# Editing an antibody against a helix-turn-helix protein

The starting design was an antibody Fv set against a helix-turn-helix domain-containing protein from Micrococcaceae. All structures and outcomes here were computed, with none measured at the bench.

Target: MDKQDLPVITTQATVLEWLTPTEICHELQIPLQTFYQWRSRGVGPHAYRIGKHLRVSKADFEAWLVLRSDP

Starting design: VH: EVQLQQSGAELVRPGASVKLSCKASGYTFTNSAAHWVKQTPVHGLEWIGAIDIKNGEIVYNQKFKGKATLTADISSTTAYMELRSLTSEDSAVYFCISKNVEERSAYWGQGTTLTVSS VL: DIVMTQSPSSLAVSAGEKVTLSCKSSQSLLIKIFKKNLFAWYQQKPGLSPTLLIYWASTRYSGVPDRFTGSGSGTDFTLTITSVQAEDLAVYYCKQGLITQTFGGGTKLEIK

A model of the two together, with the target as the first chain:
Amino acid sequence: MDKQDLPVITTQATVLEWLTPTEICHELQIPLQTFYQWRSRGVGPHAYRIGKHLRVSKADFEAWLVLRSDP
Amino acid sequence: EVQLQQSGAELVRPGASVKLSCKASGYTFTNSAAHWVKQTPVHGLEWIGAIDIKNGEIVYNQKFKGKATLTADISSTTAYMELRSLTSEDSAVYFCISKNVEERSAYWGQGTTLTVSS
Amino acid sequence: DIVMTQSPSSLAVSAGEKVTLSCKSSQSLLIKIFKKNLFAWYQQKPGLSPTLLIYWASTRYSGVPDRFTGSGSGTDFTLTITSVQAEDLAVYYCKQGLITQTFGGGTKLEIK
């Protein structure tokens, strides 16, 4: 067995879920182009670059929605 | 205690500009967004736009682009809305609203009455 | 643009009666990954600022009495007041908040 069998106590306060720009735009019913326009202006939900791909955490998406909509 | 204190009523002439203020207290101003809403008897409540206080991101209702300009001053914990080229159509009550992520709250100011009259 | 259509535009009821207010959105307000609708109900009493009653279609805001219930999903939403009181005299607005925000035209509730 590899590293996954090591006796490590896993303490997870949260479980992160990740979204792609396409998934976000589908949820918001906007063109994908709009998400990338936000990125070029330094705005929109916080995103992480993983290789050539962008990912937005579910928590960061929710925080961004609260400021723009209802709590 | 959260409070949003809006500036007093304004009586102005057509063609002028006015800058309305919304002084915030009782919460962390930079963890919020300031929203503005127009109320008239004819159109009810109309959302004007919002400014994210921390990063300065602004979103406008397309109807109000070019009419309204949103700003904020972090040091005085005050959000502002400037309305330009005033006409009688701009006569309304204007509300500021604070929306906060951590408290999951939405607080409304008391409203500012703007009257544009020749 | 998302259109929010409220009905009825006004109604009058006796204290203690149950009332149901309707709001329809021209497109779905459901955010599937959260299983939540970006939809809210606001109350505006005469001479006062609007106050938040219900967010996410069905979650009561802090301090809102249990007689107020929000329901619905997608495009069709309902506010129910199970035992109307004199203090509930107000205009009730629905609102969508998907990207921009749009209020409905309001429903005026009067108490006989």

Antibody residues carry H: or L: for heavy or light chain, numbered sequentially along each, and unprefixed residues belong to the target.

The antibody wrapped around the target's C-terminal helix and tail. CDR-L1 lay against Glu27 and the helix face bearing Lys58, Phe61, Glu62 and Leu65, while CDR-L3 reached Leu28, Ile30 and Trp38. The heavy chain covered Leu67 and Arg68, and both chains met the tail, Asp70 and Pro71. This was the first working design, the baseline for new edits.

## The light-chain loops and the helices

L:F34N was predicted to be a large setback. L:Phe34 had packed against Lys58, Phe61, Glu62 and Leu65, whereas asparagine only grazed Leu65, and heavy-chain contacts with Ala63, Val66 and Arg68 also disappeared. A small polar amide probably could not replace the ring's broad, greasy surface.

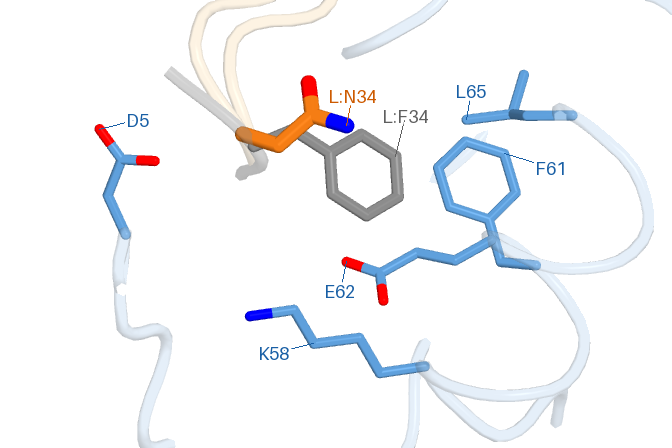
L:F34N near Lys58, Phe61, Glu62 and Leu65, with the old side chain gray, the new one orange and target residues blue. Dashes in these pictures mark polar contacts in a single prediction; some don't hold up in repeat predictions, and the text doesn't count them.

L:F39W + L:L98M loosened the modelled hold. L:Phe39 had skimmed Asp70, and tryptophan made no lasting contact. Methionine kept the leucine's packing on Leu28 and added Gln29, while neighboring L:Ile99 traded Ile30 for Trp64. These shifts did not clearly explain the loss.

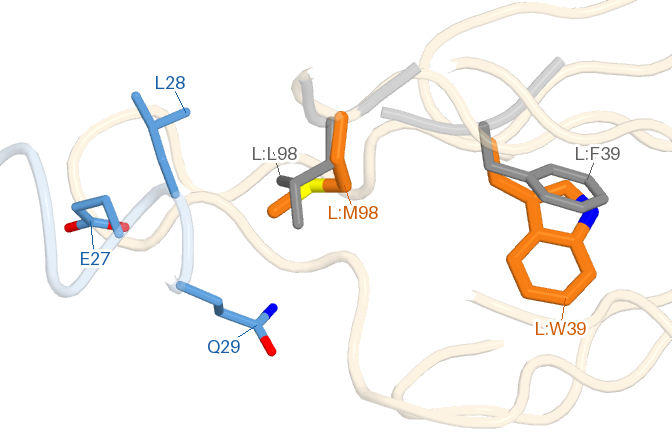
L:L98M + L:F39W, shown with Glu27, Leu28 and Gln29.

Predicted affinity fell after H:N31L + L:L98W. Position H:31 lost its faint touch on Leu67. Tryptophan still packed on Leu28 and hydrogen-bonded to its backbone, but L:Gln27 lost its bond to Gln29, and heavy-chain packing on Val66 and Arg68 went too. The bulky ring may have nudged the antibody out of position.

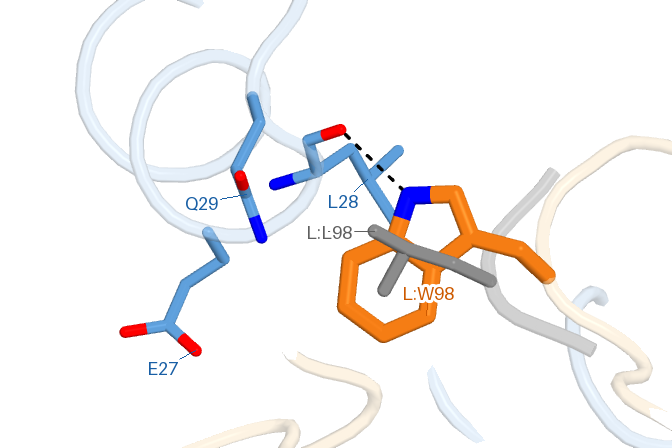
L:L98W beside Glu27, Leu28 and Gln29.

With L:I31T + L:G97E, the modelled complex seemed far more loosely bound. L:Ile31 had packed on Glu27, and the backbone of L:Gly97 had bonded to Ser69. No reliable pose emerged afterward. Glutamate might have crowded the tail or repelled Asp70, though the threonine could also have been responsible.

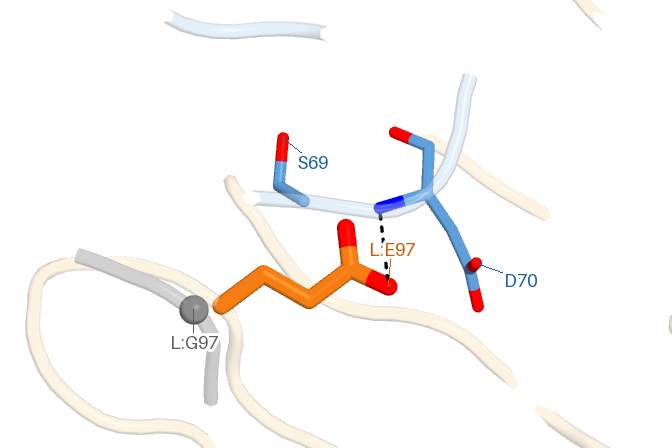
L:G97E near Ser69 and Asp70.

H:D52S + L:I33L brought essentially no change in predicted affinity. Serine brushed Leu67 as aspartate had. Leucine preserved the isoleucine's packing on Leu19, Glu27 and Phe61 but lost its backbone bonds to Glu27 and Lys58. New contacts, H:Lys54 with Leu67 and L:Ile99 with the Arg68 backbone, may have compensated. The working design stayed as it was.

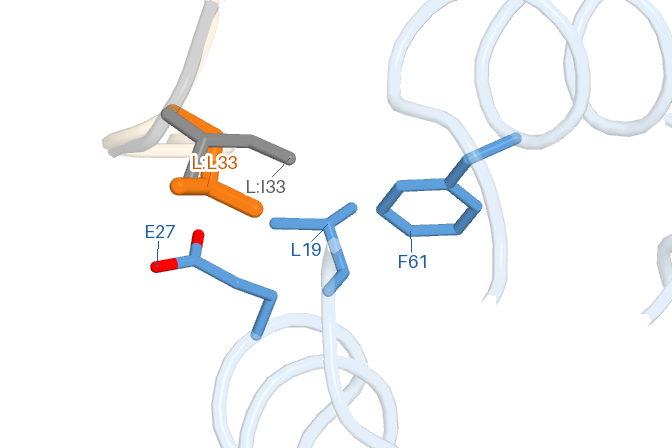
L:I33L among Leu19, Glu27 and Phe61.

## CDR-H3, the light chain and the target's C-terminal end

H:K99I + L:I33V was a predicted improvement. H:Lys99 had bonded to the Ser69 backbone and formed a salt bridge with Asp70, and isoleucine gave up both to pack on Val66. L:Val33 retained the packing on Leu19, Glu27 and Phe61 and the backbone bond to Glu27, swapping the bond to Lys58 for packing. Burying a lysine is costly, so a nonpolar residue may have suited H:99 better, but neither edit was tested alone. Both entered the working design.

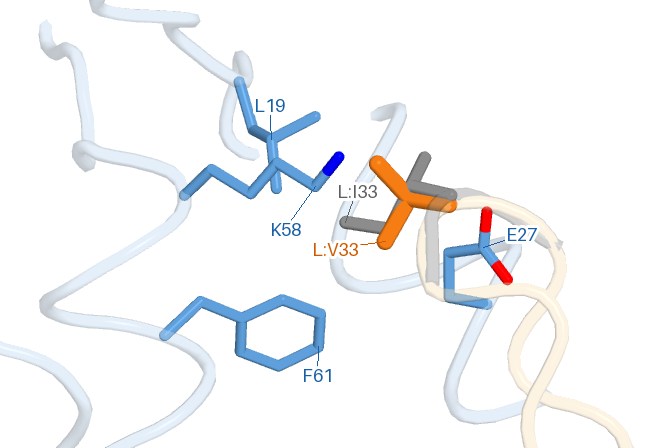
L:I33V with Leu19, Glu27, Lys58 and Phe61.

H:S105F + L:L98G greatly weakened the predicted grip. Phenylalanine, like serine, hardly reached Pro71. Glycine abandoned the leucine's packing on Leu28 and Gln29 and merely brushed Arg68. L:Ile99 picked up Trp64, but H:Ile99 left Val66, and H:Arg104 lost its links to Glu62 and the Pro71 backbone. The damage thus spanned both chains.

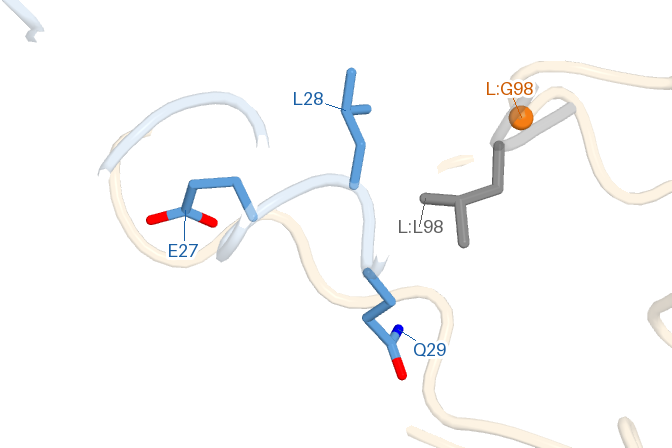
L:L98G next to Glu27, Leu28 and Gln29.

Computed affinity dropped sharply after L:F34Y + L:L98W. The model found no dependable pose, so nothing could be said about what replaced the packing of L:Phe34 on the helix or L:Leu98 on Leu28 and Gln29. Tyrosine's hydroxyl may have fitted poorly, but the tryptophan had already appeared in a weaker design.

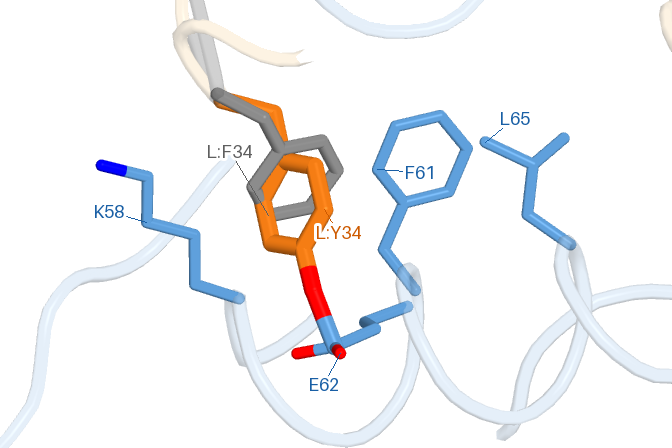
L:F34Y against Lys58, Phe61, Glu62 and Leu65.

With L:Y61F + L:Q101L, the complex was predicted to be looser. Position L:61 lost a marginal contact with Pro71. L:Gln101 had hydrogen-bonded to the Arg68 backbone, whereas leucine only skimmed Arg68 and Ser69. A hydrocarbon side chain cannot satisfy a backbone polar group, which plausibly contributed.

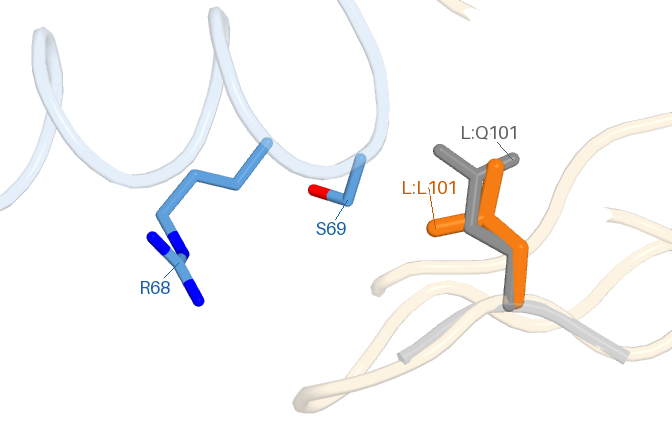
L:Q101L near Arg68 and Ser69.

H:V101L + H:A106I gave a gain in predicted affinity. In the working design, H:Val101 had packed only on Leu67, while the longer leucine covered Ala63, Val66 and Leu67. Isoleucine packed on Pro71, as alanine had. Larger aliphatic side chains probably filled these nonpolar surfaces better, though their separate shares were unknown. Both edits were carried forward.

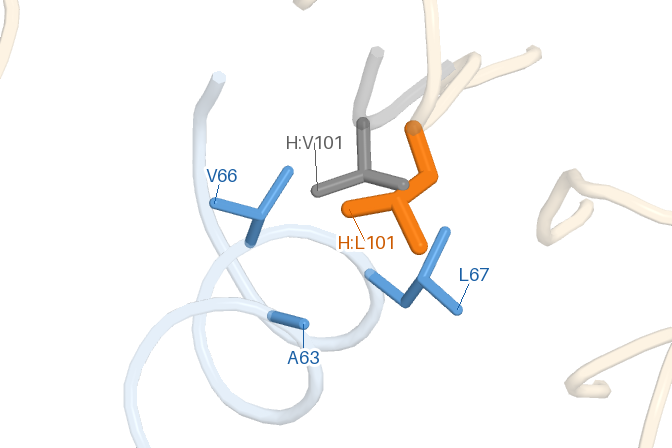
H:V101L alongside Ala63, Val66 and Leu67.

L:K32S + L:Q101H came out as a major setback in the prediction. Serine kept the lysine's backbone bond to Glu27 and added a side-chain bond. Histidine kept the bond to Arg68 and packed on Ser69. Elsewhere, however, H:Leu101 lost Ala63, H:Arg104 lost Val66, and L:Lys95 lost its bond to Ser69. The local gains may have come at the expense of the wider fit.

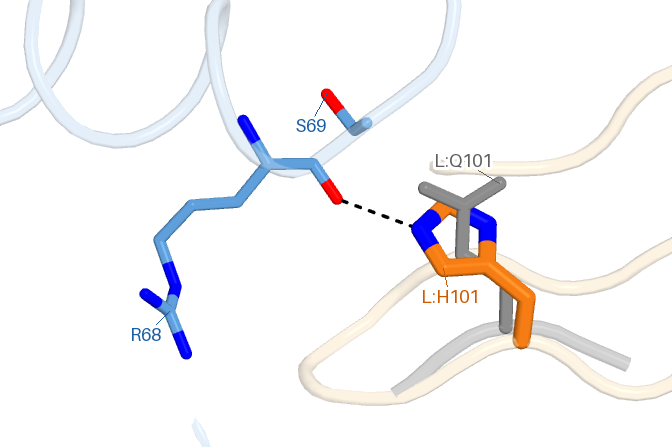
L:Q101H beside Arg68 and Ser69.

H:S105K + L:Q101N left the modelled hold neither tighter nor looser. Lysine stayed at the fringe of Pro71, like serine, and asparagine reproduced glutamine's bond to the Arg68 backbone. A shorter amide apparently served equally well. Neither edit was kept.

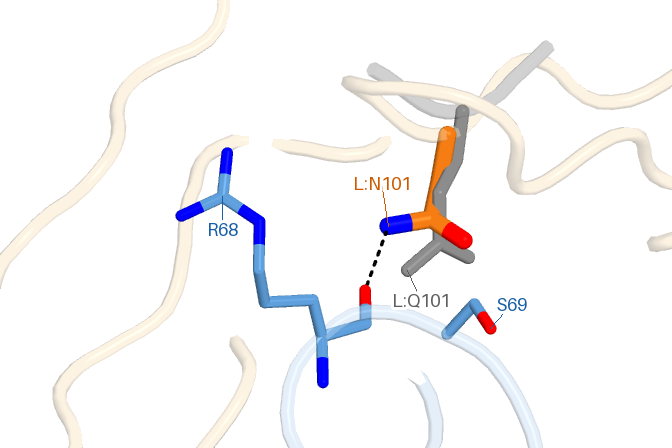
L:Q101N with Arg68 and Ser69.

Expected affinity was much reduced after H:R104Q + L:F34W, and no trustworthy pose remained. H:Arg104 had paired with Glu62, packed on Val66 and Pro71, and bonded to the Pro71 backbone, while L:Phe34 had covered the adjoining helix face. Losing the charge, enlarging the ring, or both could have been to blame.

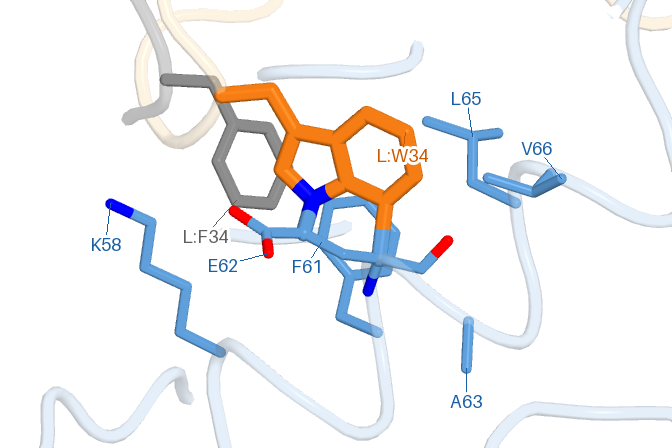
L:F34W near Lys58, Phe61, Glu62 and Leu65.

## CDR-L2 and CDR-H2

With L:A57G, the modelled complex seemed more tightly bound. Neither alanine nor glycine made steady contact with the target, but neighboring L:Trp56 gained packing on Leu65, and H:Ile99 on Pro71. The effect was presumably indirect, with glycine perhaps letting CDR-L2 settle closer. The edit joined the working design.

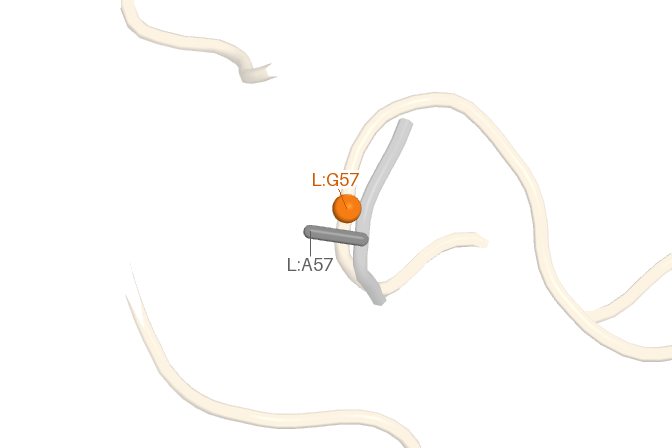
L:A57G, with no target residue close enough to be drawn.

H:G56D produced no real change in computed affinity and was not adopted. Glycine and aspartate both only grazed Val43, suggesting that this edge position had room for a charge but little to gain from one.

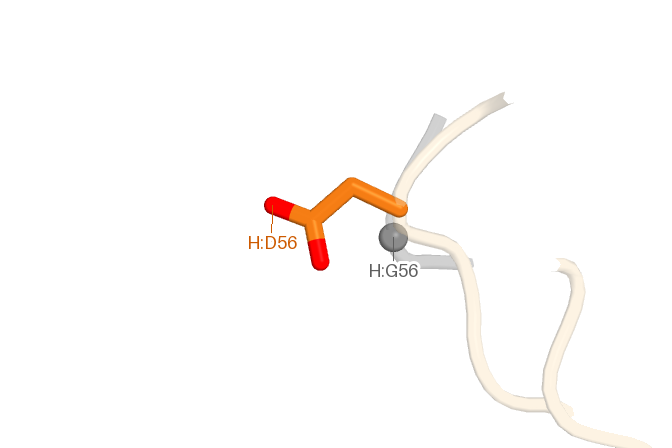
H:G56D, with no target residue within drawing range.

H:N55G was a neutral change in the prediction and was also left out. Glycine lost the asparagine's bond to the Gly44 backbone, and H:Asp52 and H:Lys54 stopped packing on Leu67. These peripheral contacts apparently contributed little.

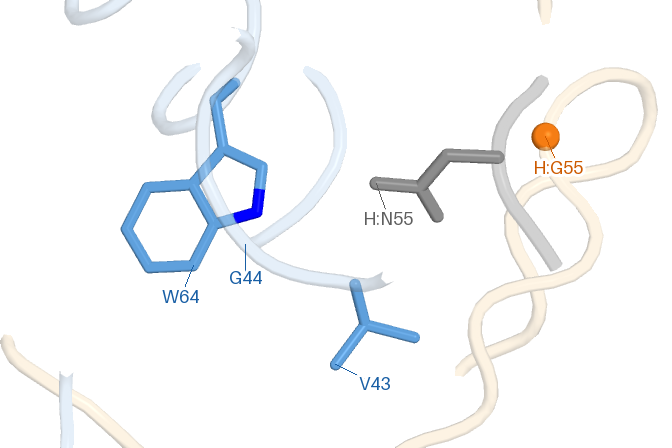
H:N55G near Val43, Gly44 and Trp64.

## What this target wants

The best design carried H:K99I + H:V101L + H:A106I + L:I33V + L:A57G. It was predicted to bind far better than the start, with a confidently modelled interface.

Final design: VH: EVQLQQSGAELVRPGASVKLSCKASGYTFTNSAAHWVKQTPVHGLEWIGAIDIKNGEIVYNQKFKGKATLTADISSTTAYMELRSLTSEDSAVYFCISINLEERSIYWGQGTTLTVSS VL: DIVMTQSPSSLAVSAGEKVTLSCKSSQSLLIKVFKKNLFAWYQQKPGLSPTLLIYWGSTRYSGVPDRFTGSGSGTDFTLTITSVQAEDLAVYYCKQGLITQTFGGGTKLEIK

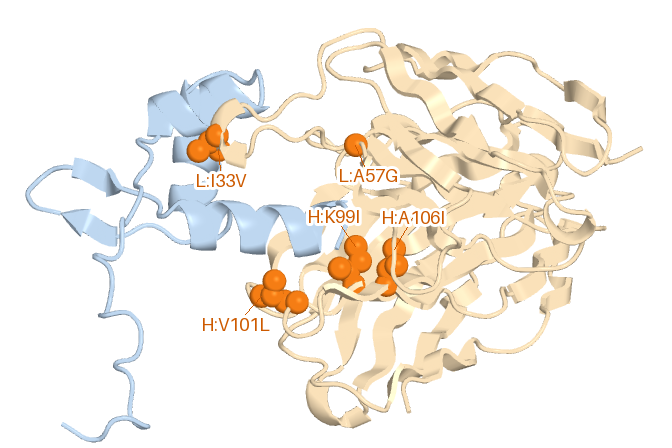
The final complex, with the target pale blue, the antibody pale orange and side chains that differ from the start as orange spheres.

The predictions favored nonpolar cover for the target's last helix and tail: phenylalanine at L:34 against Phe61 and Leu65, and aliphatic side chains at H:99, H:101 and H:106 over Ala63, Val66, Leu67 and Pro71. They also favored a small branched residue at L:33, leucine at L:98 against Leu28, and glycine at L:57 behind the contact surface.

The favored design kept its polar partners around that core: H:Arg104 for Glu62, H:Glu57 for Arg68, L:Lys95 for Asp70, and an amide at L:101 for the Arg68 backbone. The second salt bridge to Asp70, from H:99, appeared dispensable, and H:55 and H:56 tolerated the edits tried.

The clearest thing to avoid was a small polar residue at L:34. Larger rings there, methionine, tryptophan or glycine at L:98, glutamate at L:97, leucine or histidine at L:101, and glutamine at H:104 also featured in designs predicted to be weaker, although always alongside another edit.